Scientist: A glutamate in one of this target's loops catches my eye. It is charged, yet much of the starting binder crowds around it. The target is a lipocalin-like domain-containing protein from Caldilineaceae, and the binder is a 67-residue minibinder.

Target sequence: MQIQPIVGAWHVAIKIEGNAKGFDAIYTFYADGNFLDVNSLREANPGVWSETEDTYIATFWGFGFDMQGQTNAKAKVRLAIKMEDADHFTANGRTDVYDLAGRLIEHEFSGPVTLEGVRAKVESPLLDATS

Starting binder: MKYRIYFKEEDGRWRLVIVDLETGEVSTAPLSDPSALSASGFRWVYINYGEEALEQLIRVYEEALAQ

Co-folded model of the target and the binder:
Amino acid sequence: MQIQPIVGAWHVAIKIEGNAKGFDAIYTFYADGNFLDVNSLREANPGVWSETEDTYIATFWGFGFDMQGQTNAKAKVRLAIKMEDADHFTANGRTDVYDLAGRLIEHEFSGPVTLEGVRAKVESPLLDATS
Amino acid sequence: MKYRIYFKEEDGRWRLVIVDLETGEVSTAPLSDPSALSASGFRWVYINYGEEALEQLIRVYEEALAQ
């Protein structure tokens, strides 16, 4: 079994079309094809990924909540991902948001997205102890 | 006050508008209506614009819901 280059954890910066500001996430691509997004908006969005030709695709889902904490939406994110080198990727895709009846709706995070990822690496706590 | 935050309806569509009063930069986000602004949307405003902006957003949101 060959380990795919995308496998691992990544620091991700996310830009949604129409917004002057974005947000951040940690993505984990697991060797078995599972995926996890944990982001700065306090969302956790599981999904799956696959290799296609010389790129990767990922699809993942999350729930949306109103200000009373009630679930009122479900989001689906679909990405096309390109490794720029061993430690960097770029991606583009879109977020589609649905109400609980399954109808597509307008939402502050829906629409085209672009992403940049930088591989997260193990950091020794002992490296800052000597100068 | 660093930001002006409001909801705007135009051409049958709603959006949240944030104006940086020092730079003139404008940010918008689509919405079906003001009540649809999500908890993540409030957090997004907090992380990008700070506590005073979030407090302003809460007031504007509550005013919109009282209509």

That glutamate is the target's Glu108. What surrounds it?

Colleague: The binder's Ala29 and Pro30, at the end of a strand, and Leu31, Leu37 and Ser38, in the loop that follows. Next comes a helix, where Ser40 reaches Glu43 and Trp44 settles among Asn19, Lys21, Phe23, Leu41 and Phe109 of the target. Structures and binding effects alike are a computer model's estimates; nothing here is measured.

Scientist: The starting design is the baseline, then. The first trial pairs L37F with S38A. Leu37 rests against Glu108, and Ser38 hydrogen-bonds to it through both backbone and side chain. What happens?

Colleague: The double variant is far less likely to bind, by the model, so the baseline stands. No reliable pose comes with it, so new contacts can't be read. One plausible factor is that alanine has no hydroxyl to offer Glu108.

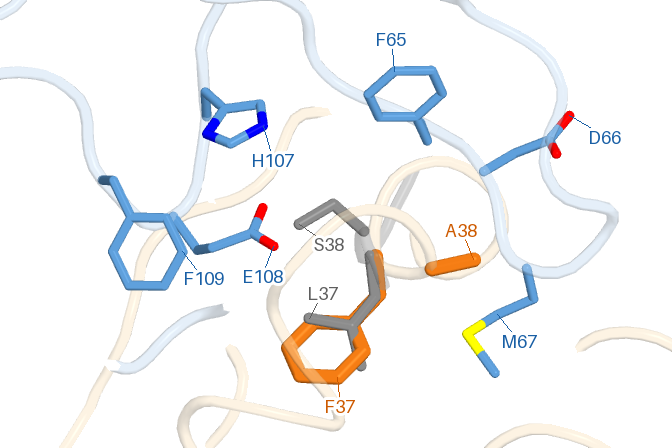
Close-up of L37F and S38A laid onto the earlier design's pose, with the old side chains in gray, the new ones in orange and the target's Phe65, Asp66, Met67, His107, Glu108 and Phe109 in blue. Throughout, dashed lines are the polar contacts of just the one model drawn; some don't hold up in repeat predictions, and the text doesn't count them.

Scientist: Next, T28E with S40D. Thr28, on the strand, only skims the target's Gly18 and Asn19. Ser40, early in the helix, sits against Leu41 and Phe109 and hydrogen-bonds to Glu43.

Colleague: By the model, this pair is also far less likely to bind, and the baseline is unchanged. The predicted pose is again too uncertain to interpret. Aspartate would put a negative charge near the target's Glu43, which probably repels it.

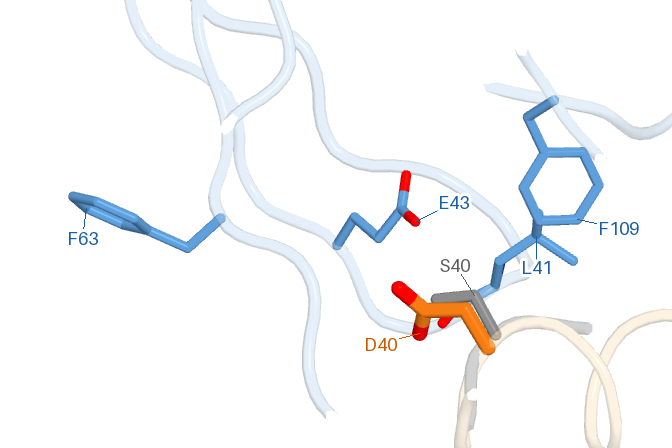
Close-up of S40D laid onto the earlier design's pose, near the target's Leu41, Glu43, Phe63 and Phe109.

Scientist: Suppose position 40 keeps its hydroxyl: S40T, together with F42Y. Phe42, further along the helix, lies on the target's Met67.

Colleague: Far less likely to bind, by the model; the baseline holds. There is no dependable pose here either. Threonine is bulkier than serine and tyrosine adds a polar group beside Met67, so either mutation could be at fault.

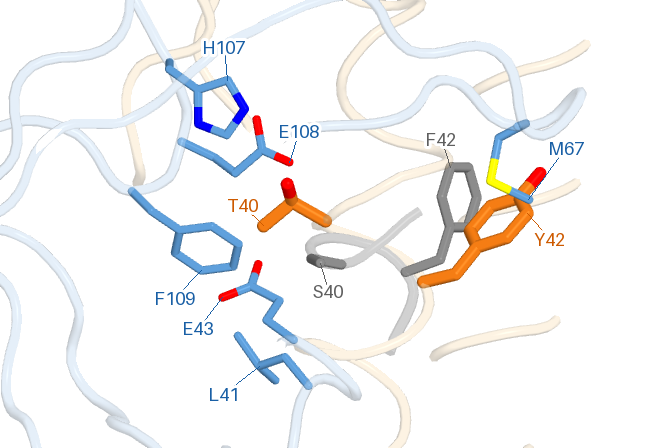
Close-up of S40T and F42Y laid onto the earlier design's pose, near the target's Leu41, Glu43, Met67, His107, Glu108 and Phe109.

Scientist: Then R43L and Y49I, both in the helix. Arg43's side chain hydrogen-bonds to the backbone of Leu41 and lies along Leu41 and Arg42, although Arg42 carries the same charge. Tyr49 covers Lys21.

Colleague: The model rates this variant far less likely to bind, which leaves the baseline in place. It can't settle the pose. Isoleucine lacks the aromatic ring that tyrosine lays against Lys21, and that may be part of the cost.

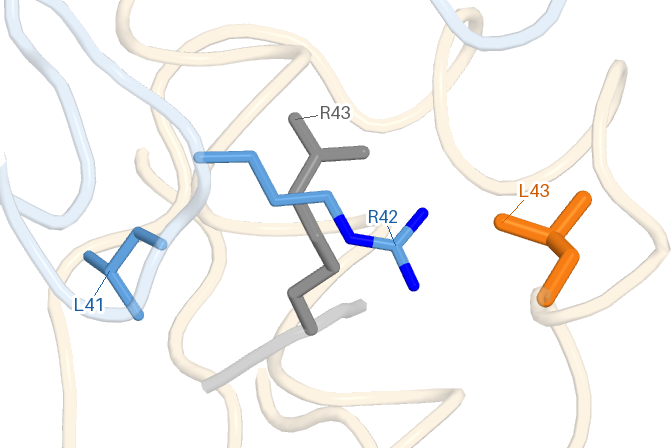
Close-up of R43L laid onto the earlier design's pose, near the target's Leu41 and Arg42.

Scientist: What about P30A with S40V? Pro30 touches Glu108 and pairs with it backbone to backbone. Ser40 has the contacts we've covered.

Colleague: It's far less likely to bind, by the model, and isn't adopted. This time the pose is readable. Ala30 keeps the backbone pairing but loses the side-chain contact. Val40 still touches Leu41, Glu43 and Phe109, but it can't hydrogen-bond to Glu43 through its side chain, a likely contributor.

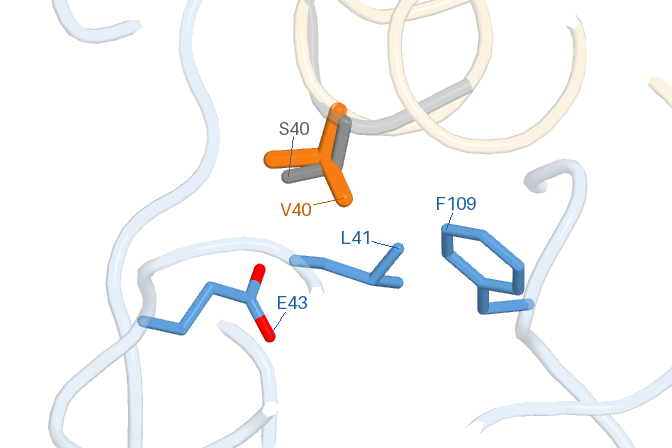
Close-up of S40V, near the target's Leu41, Glu43 and Phe109.

Scientist: Now the loop: L31K with A36Y. Leu31 leans on Glu108, while Ala36 is only at its edge. Lysine could attract a glutamate.

Colleague: On charge alone, yes, but the variant is less likely to bind, by the model, and the baseline stays. Lys31 hardly meets Glu108, Tyr36 finds no lasting partner, and the binder's Glu25 loses its contact with Ala20. The lost leucine contact may matter, though the two mutations can't be separated.

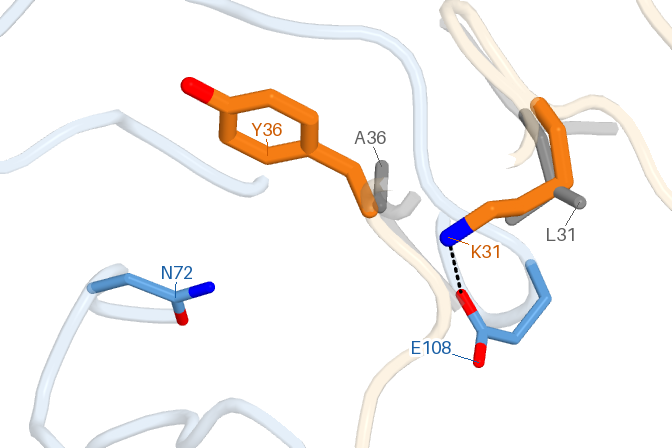
Close-up of L31K and A36Y, near the target's Asn72 and Glu108.

Scientist: The next trial moves to the start of the helix, with A39E and G41T. Ala39 pairs with Phe65 through its backbone, and Gly41 just grazes Glu108 and Phe109.

Colleague: This one is more likely to bind, by the model, so both mutations join the baseline. Glu39 keeps the backbone pairing and now also covers Phe65. Thr41 contacts Glu108 and hydrogen-bonds to it, and the binder's Ile47 gains the target's Ser40. The likely reason is that larger side chains fill space that alanine and glycine leave open, though the trial doesn't say which counts more.

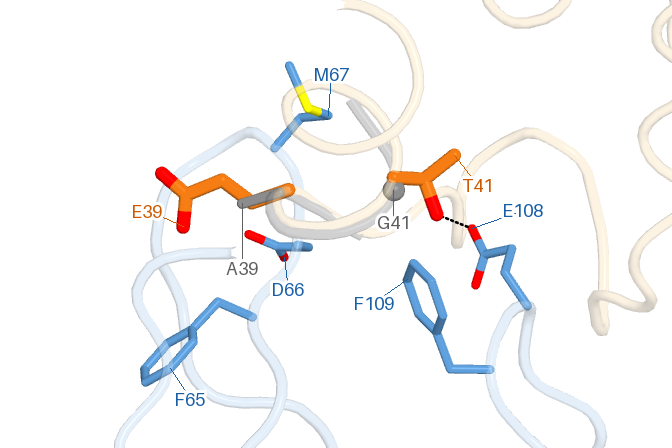
Close-up of A39E and G41T, near the target's Phe65, Asp66, Met67, Glu108 and Phe109.

Scientist: From that new baseline, E25N and F42I. Glu25, on the strand, touches Ala20, and Phe42 still lies on Met67.

Colleague: The model sees no real difference: it is about as likely to bind as the baseline, which is kept. Asn25 loses Ala20, and Thr28 nearby loses its backbone pairing with Gly18. Ile42 stays on Met67, perhaps because it is nonpolar like the phenylalanine it replaces.

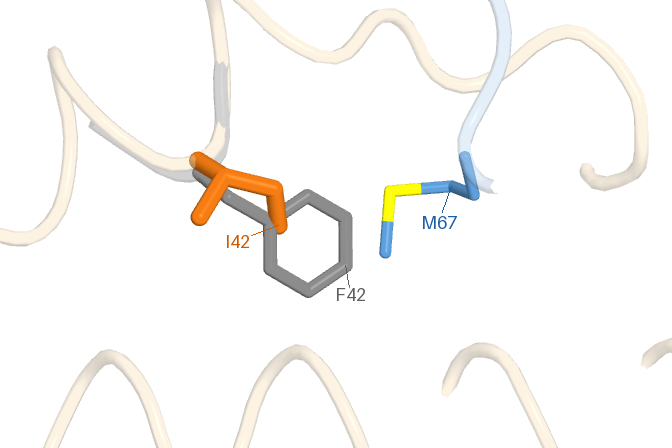
Close-up of F42I, near the target's Met67.

Scientist: And F42M, with R13K? Arg13, on a neighbouring strand, forms a salt bridge with the target's Glu106.

Colleague: By the model, the pair is more likely to bind, so Lys13 and Met42 are carried forward. Met42 remains on Met67, but Lys13 barely reaches Glu106, so the salt bridge is gone. The listed contacts don't explain the gain, and it can't be assigned to either mutation.

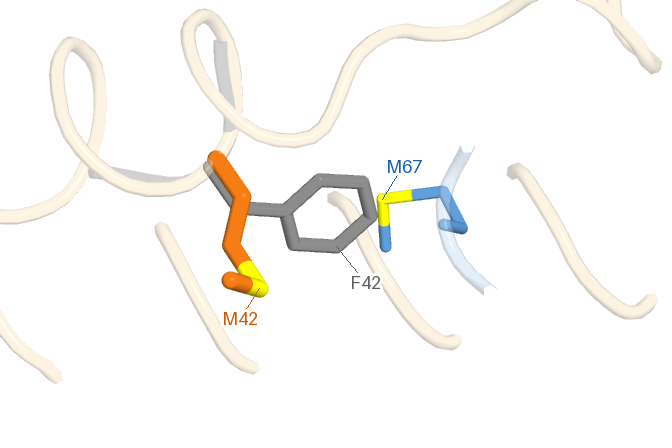
Close-up of F42M, near the target's Met67.

Scientist: Back to the loop, then, with L31I and S32A. Leu31 is against Glu108, and Ser32's side chain hydrogen-bonds to the backbone of Glu106.

Colleague: That makes the design far less likely to bind, by the model, and the baseline remains. Ile31 keeps Glu108, but Ala32 has no hydroxyl and loses its hydrogen bond, which may be where the trouble starts. Ser38 also loses both of its hydrogen bonds to Glu108, while Tyr61, on the second helix, leaves Met67 and hydrogen-bonds to Glu108 instead.

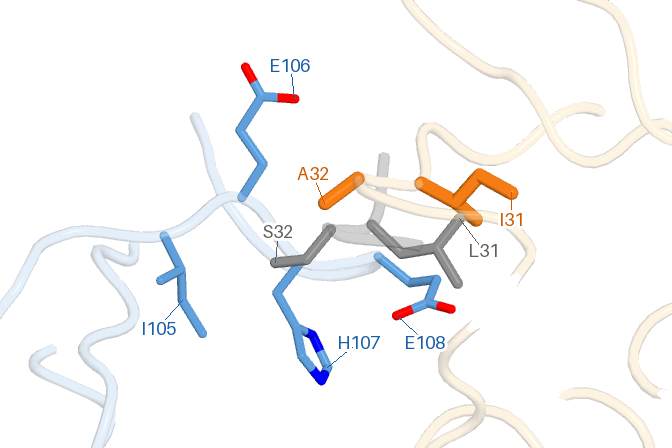
Close-up of L31I and S32A, near the target's Ile105, Glu106, His107 and Glu108.

Scientist: D11N and N48A come next. Asp11 has no steady contact with the target. Asn48, late in the first helix, touches Lys21, and its side chain hydrogen-bonds to the backbone of Gly22.

Colleague: The model calls it a near tie, about as likely to bind, and the baseline isn't replaced. Ala48 still meets Lys21 but gives up the Gly22 hydrogen bond. Ser40 also loses Leu41, and Trp44 loses Phe23. Perhaps that one polar contact contributes little, with Trp44 close by.

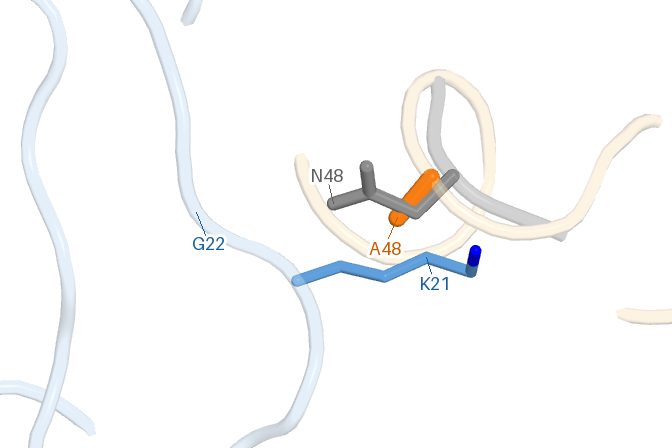
Close-up of N48A, near the target's Lys21 and Gly22.

Scientist: Try I47V with Y61D. Ile47 touches the target's Ser40. Tyr61 covers Met67 and hydrogen-bonds to Gln68.

Colleague: Far less likely to bind, by the model, so neither is kept. Asp61 hardly meets Met67 and loses Gln68, and Val47 only brushes Ser40. New contacts from Pro30 to Glu108 and from Trp44 to the backbone of Lys21 don't make up for it. Swapping a large aromatic for a small charged residue is the more drastic change, and so the likelier cause.

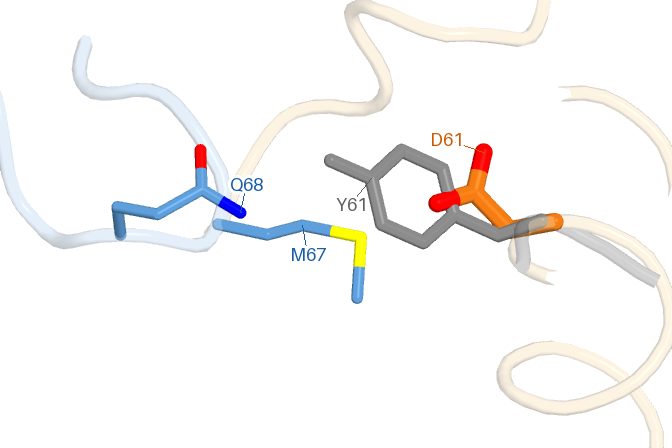
Close-up of Y61D, near the target's Met67 and Gln68.

Scientist: What if arginine returns at 13, as K13R, alongside L31F? Lys13 is loosely placed by Glu106, and Leu31 is on Glu108.

Colleague: The model judges that far less likely to bind, and the baseline stands. Arg13 is no closer to Glu106 than lysine was, and Phe31 still touches Glu108. The damage shows on the strand: Glu25 and Ser27 lose Ala20, and Pro30 loses Glu106. Phenylalanine's extra bulk may disturb that edge.

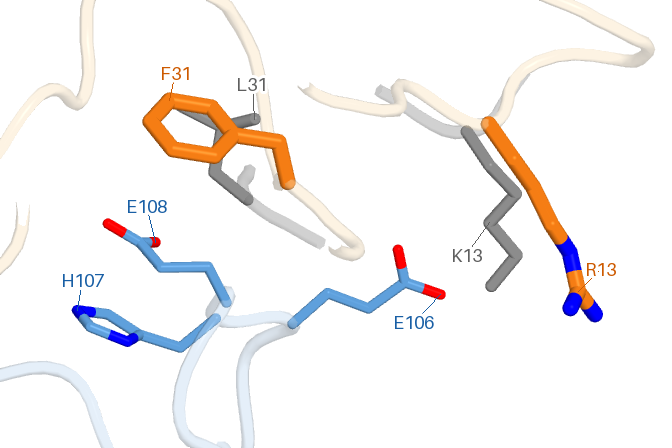
Close-up of K13R and L31F, near the target's Glu106, His107 and Glu108.

Scientist: Then K13L with R43F. Arg43 still lies along Leu41 and Arg42, like charges and all.

Colleague: About as likely to bind, by the model, so the baseline is retained. Phe43 keeps both neighbours, Leu13 has no steady contact, and Ile47 loses the target's Ser40. Phenylalanine brings no positive charge towards Arg42, which may be why losing the arginine is tolerated.

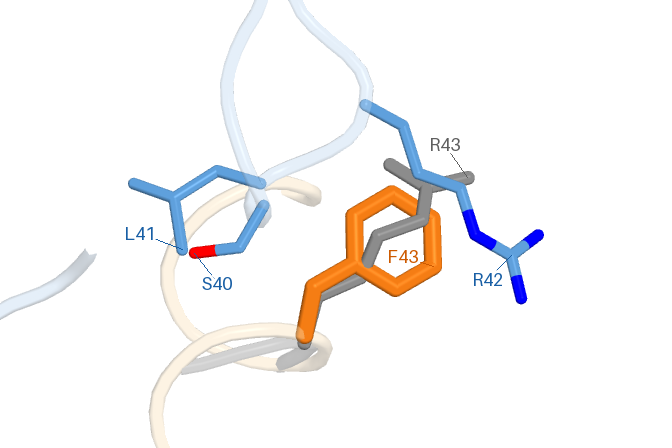
Close-up of R43F, near the target's Ser40, Leu41 and Arg42.

Scientist: The next pair is P30V and L37M. In the current baseline, Pro30 touches Glu106 and pairs with Glu108 by backbone; Leu37 covers Met67 and pairs with it by backbone too.

Colleague: By the model, this is far less likely to bind, and the baseline is unchanged. Val30 touches Glu108 and Phe109, but its backbone now bonds to Asn19. Met37 keeps only its side-chain contact with Met67. Losing both backbone pairings is the probable cost.

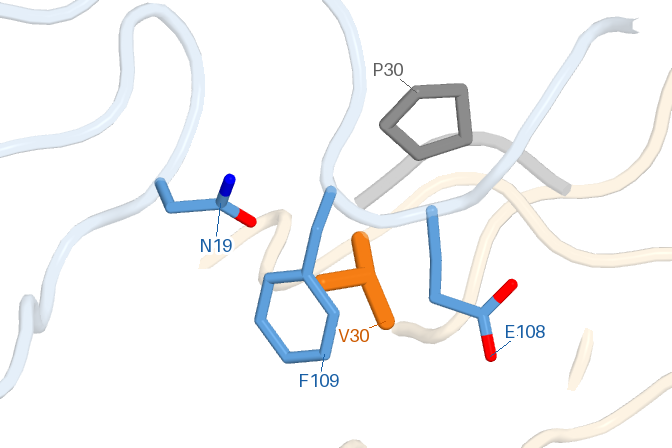
Close-up of P30V, with the old binder laid onto the new pose, near the target's Asn19, Glu108 and Phe109.

Scientist: Now R43P with Y49L, back in the helix where Tyr49 covers Lys21.

Colleague: The result is far less likely to bind, by the model, and the baseline is left alone. The pose can't be trusted. Proline usually disrupts the middle of a helix, a likely cause, though Tyr49 changes as well.

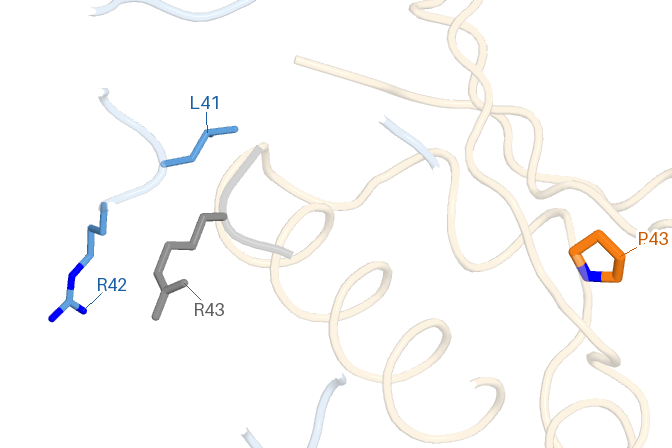
Close-up of R43P laid onto the earlier design's pose, near the target's Leu41 and Arg42.

Scientist: S27V and E39I follow. Ser27 touches Asn19, and its side chain hydrogen-bonds to the backbone of Ala20. Glu39 pairs with Phe65 and covers it.

Colleague: Less likely to bind, by the model, so the baseline keeps its serine and glutamate. Val27 can't replace the side-chain hydrogen bond, a plausible part of the loss. Ile39 keeps the backbone pairing but shifts its side chain to Asp66. Ser40 swaps its Glu43 bond for one to the backbone of Leu41.

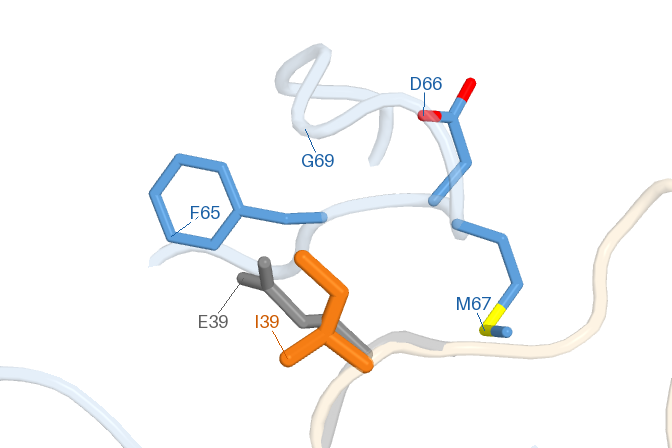
Close-up of E39I, near the target's Phe65, Asp66, Met67 and Gly69.

Scientist: And E39D, which keeps the charge, paired with A29G? Ala29 rests on Glu108.

Colleague: It's less likely to bind, by the model, and the baseline stays. Asp39 retains both contacts with Phe65, while Gly29, lacking a side chain, barely touches Glu108. That may explain some of the drop, though aspartate's shorter reach could contribute.

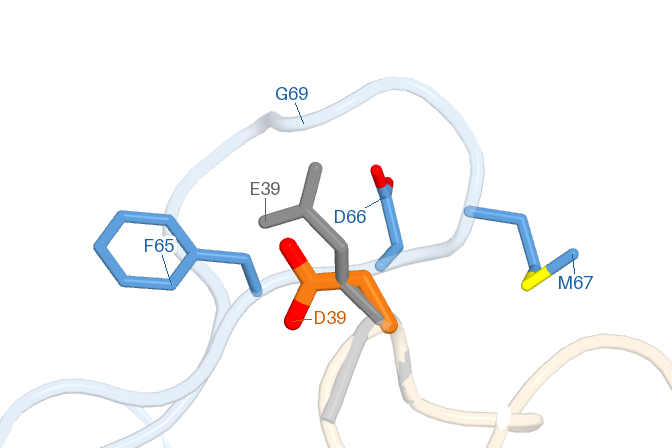
Close-up of E39D, near the target's Phe65, Asp66, Met67 and Gly69.

Scientist: So which design stands at the end?

Colleague: The starting binder plus A39E, G41T, R13K and F42M. By the model, it is far more likely to bind than the start.

Final binder: MKYRIYFKEEDGKWRLVIVDLETGEVSTAPLSDPSALSESTMRWVYINYGEEALEQLIRVYEEALAQ

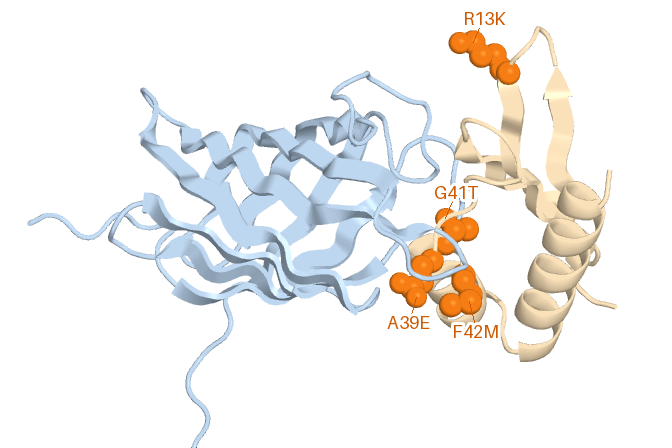
The whole final complex, with the target in pale blue, the binder in pale orange and the side chains that differ from the start as orange spheres.

Scientist: What does this target want from a binder, then?

Colleague: The predictions favor a small hydroxyl at 40, facing Glu43: aspartate, threonine and valine all do badly there, though always with a partner mutation. Near Glu108 and Glu106, they favor serines at 32 and 38, threonine at 41, and leucine at 31 and 37. Proline at 30 is also best kept.

Against Met67, position 42 suits a nonpolar side chain, with methionine in the best design, and position 61 appears to want tyrosine. Glutamate at 39 goes with the better designs beside Phe65. Tyr49 looks worth keeping over Lys21, since both trials that remove it fail badly, but never alone. Trp44 has the broadest contacts and is untested.

Positions 13, 25, 43 and 48 seem more forgiving, within limits: phenylalanine passes at 43, while the trials with leucine or proline there do poorly. What to avoid is extra negative charge near Glu43, bulk at 40, and anything that upsets the backbone pairing with Glu108 and Met67.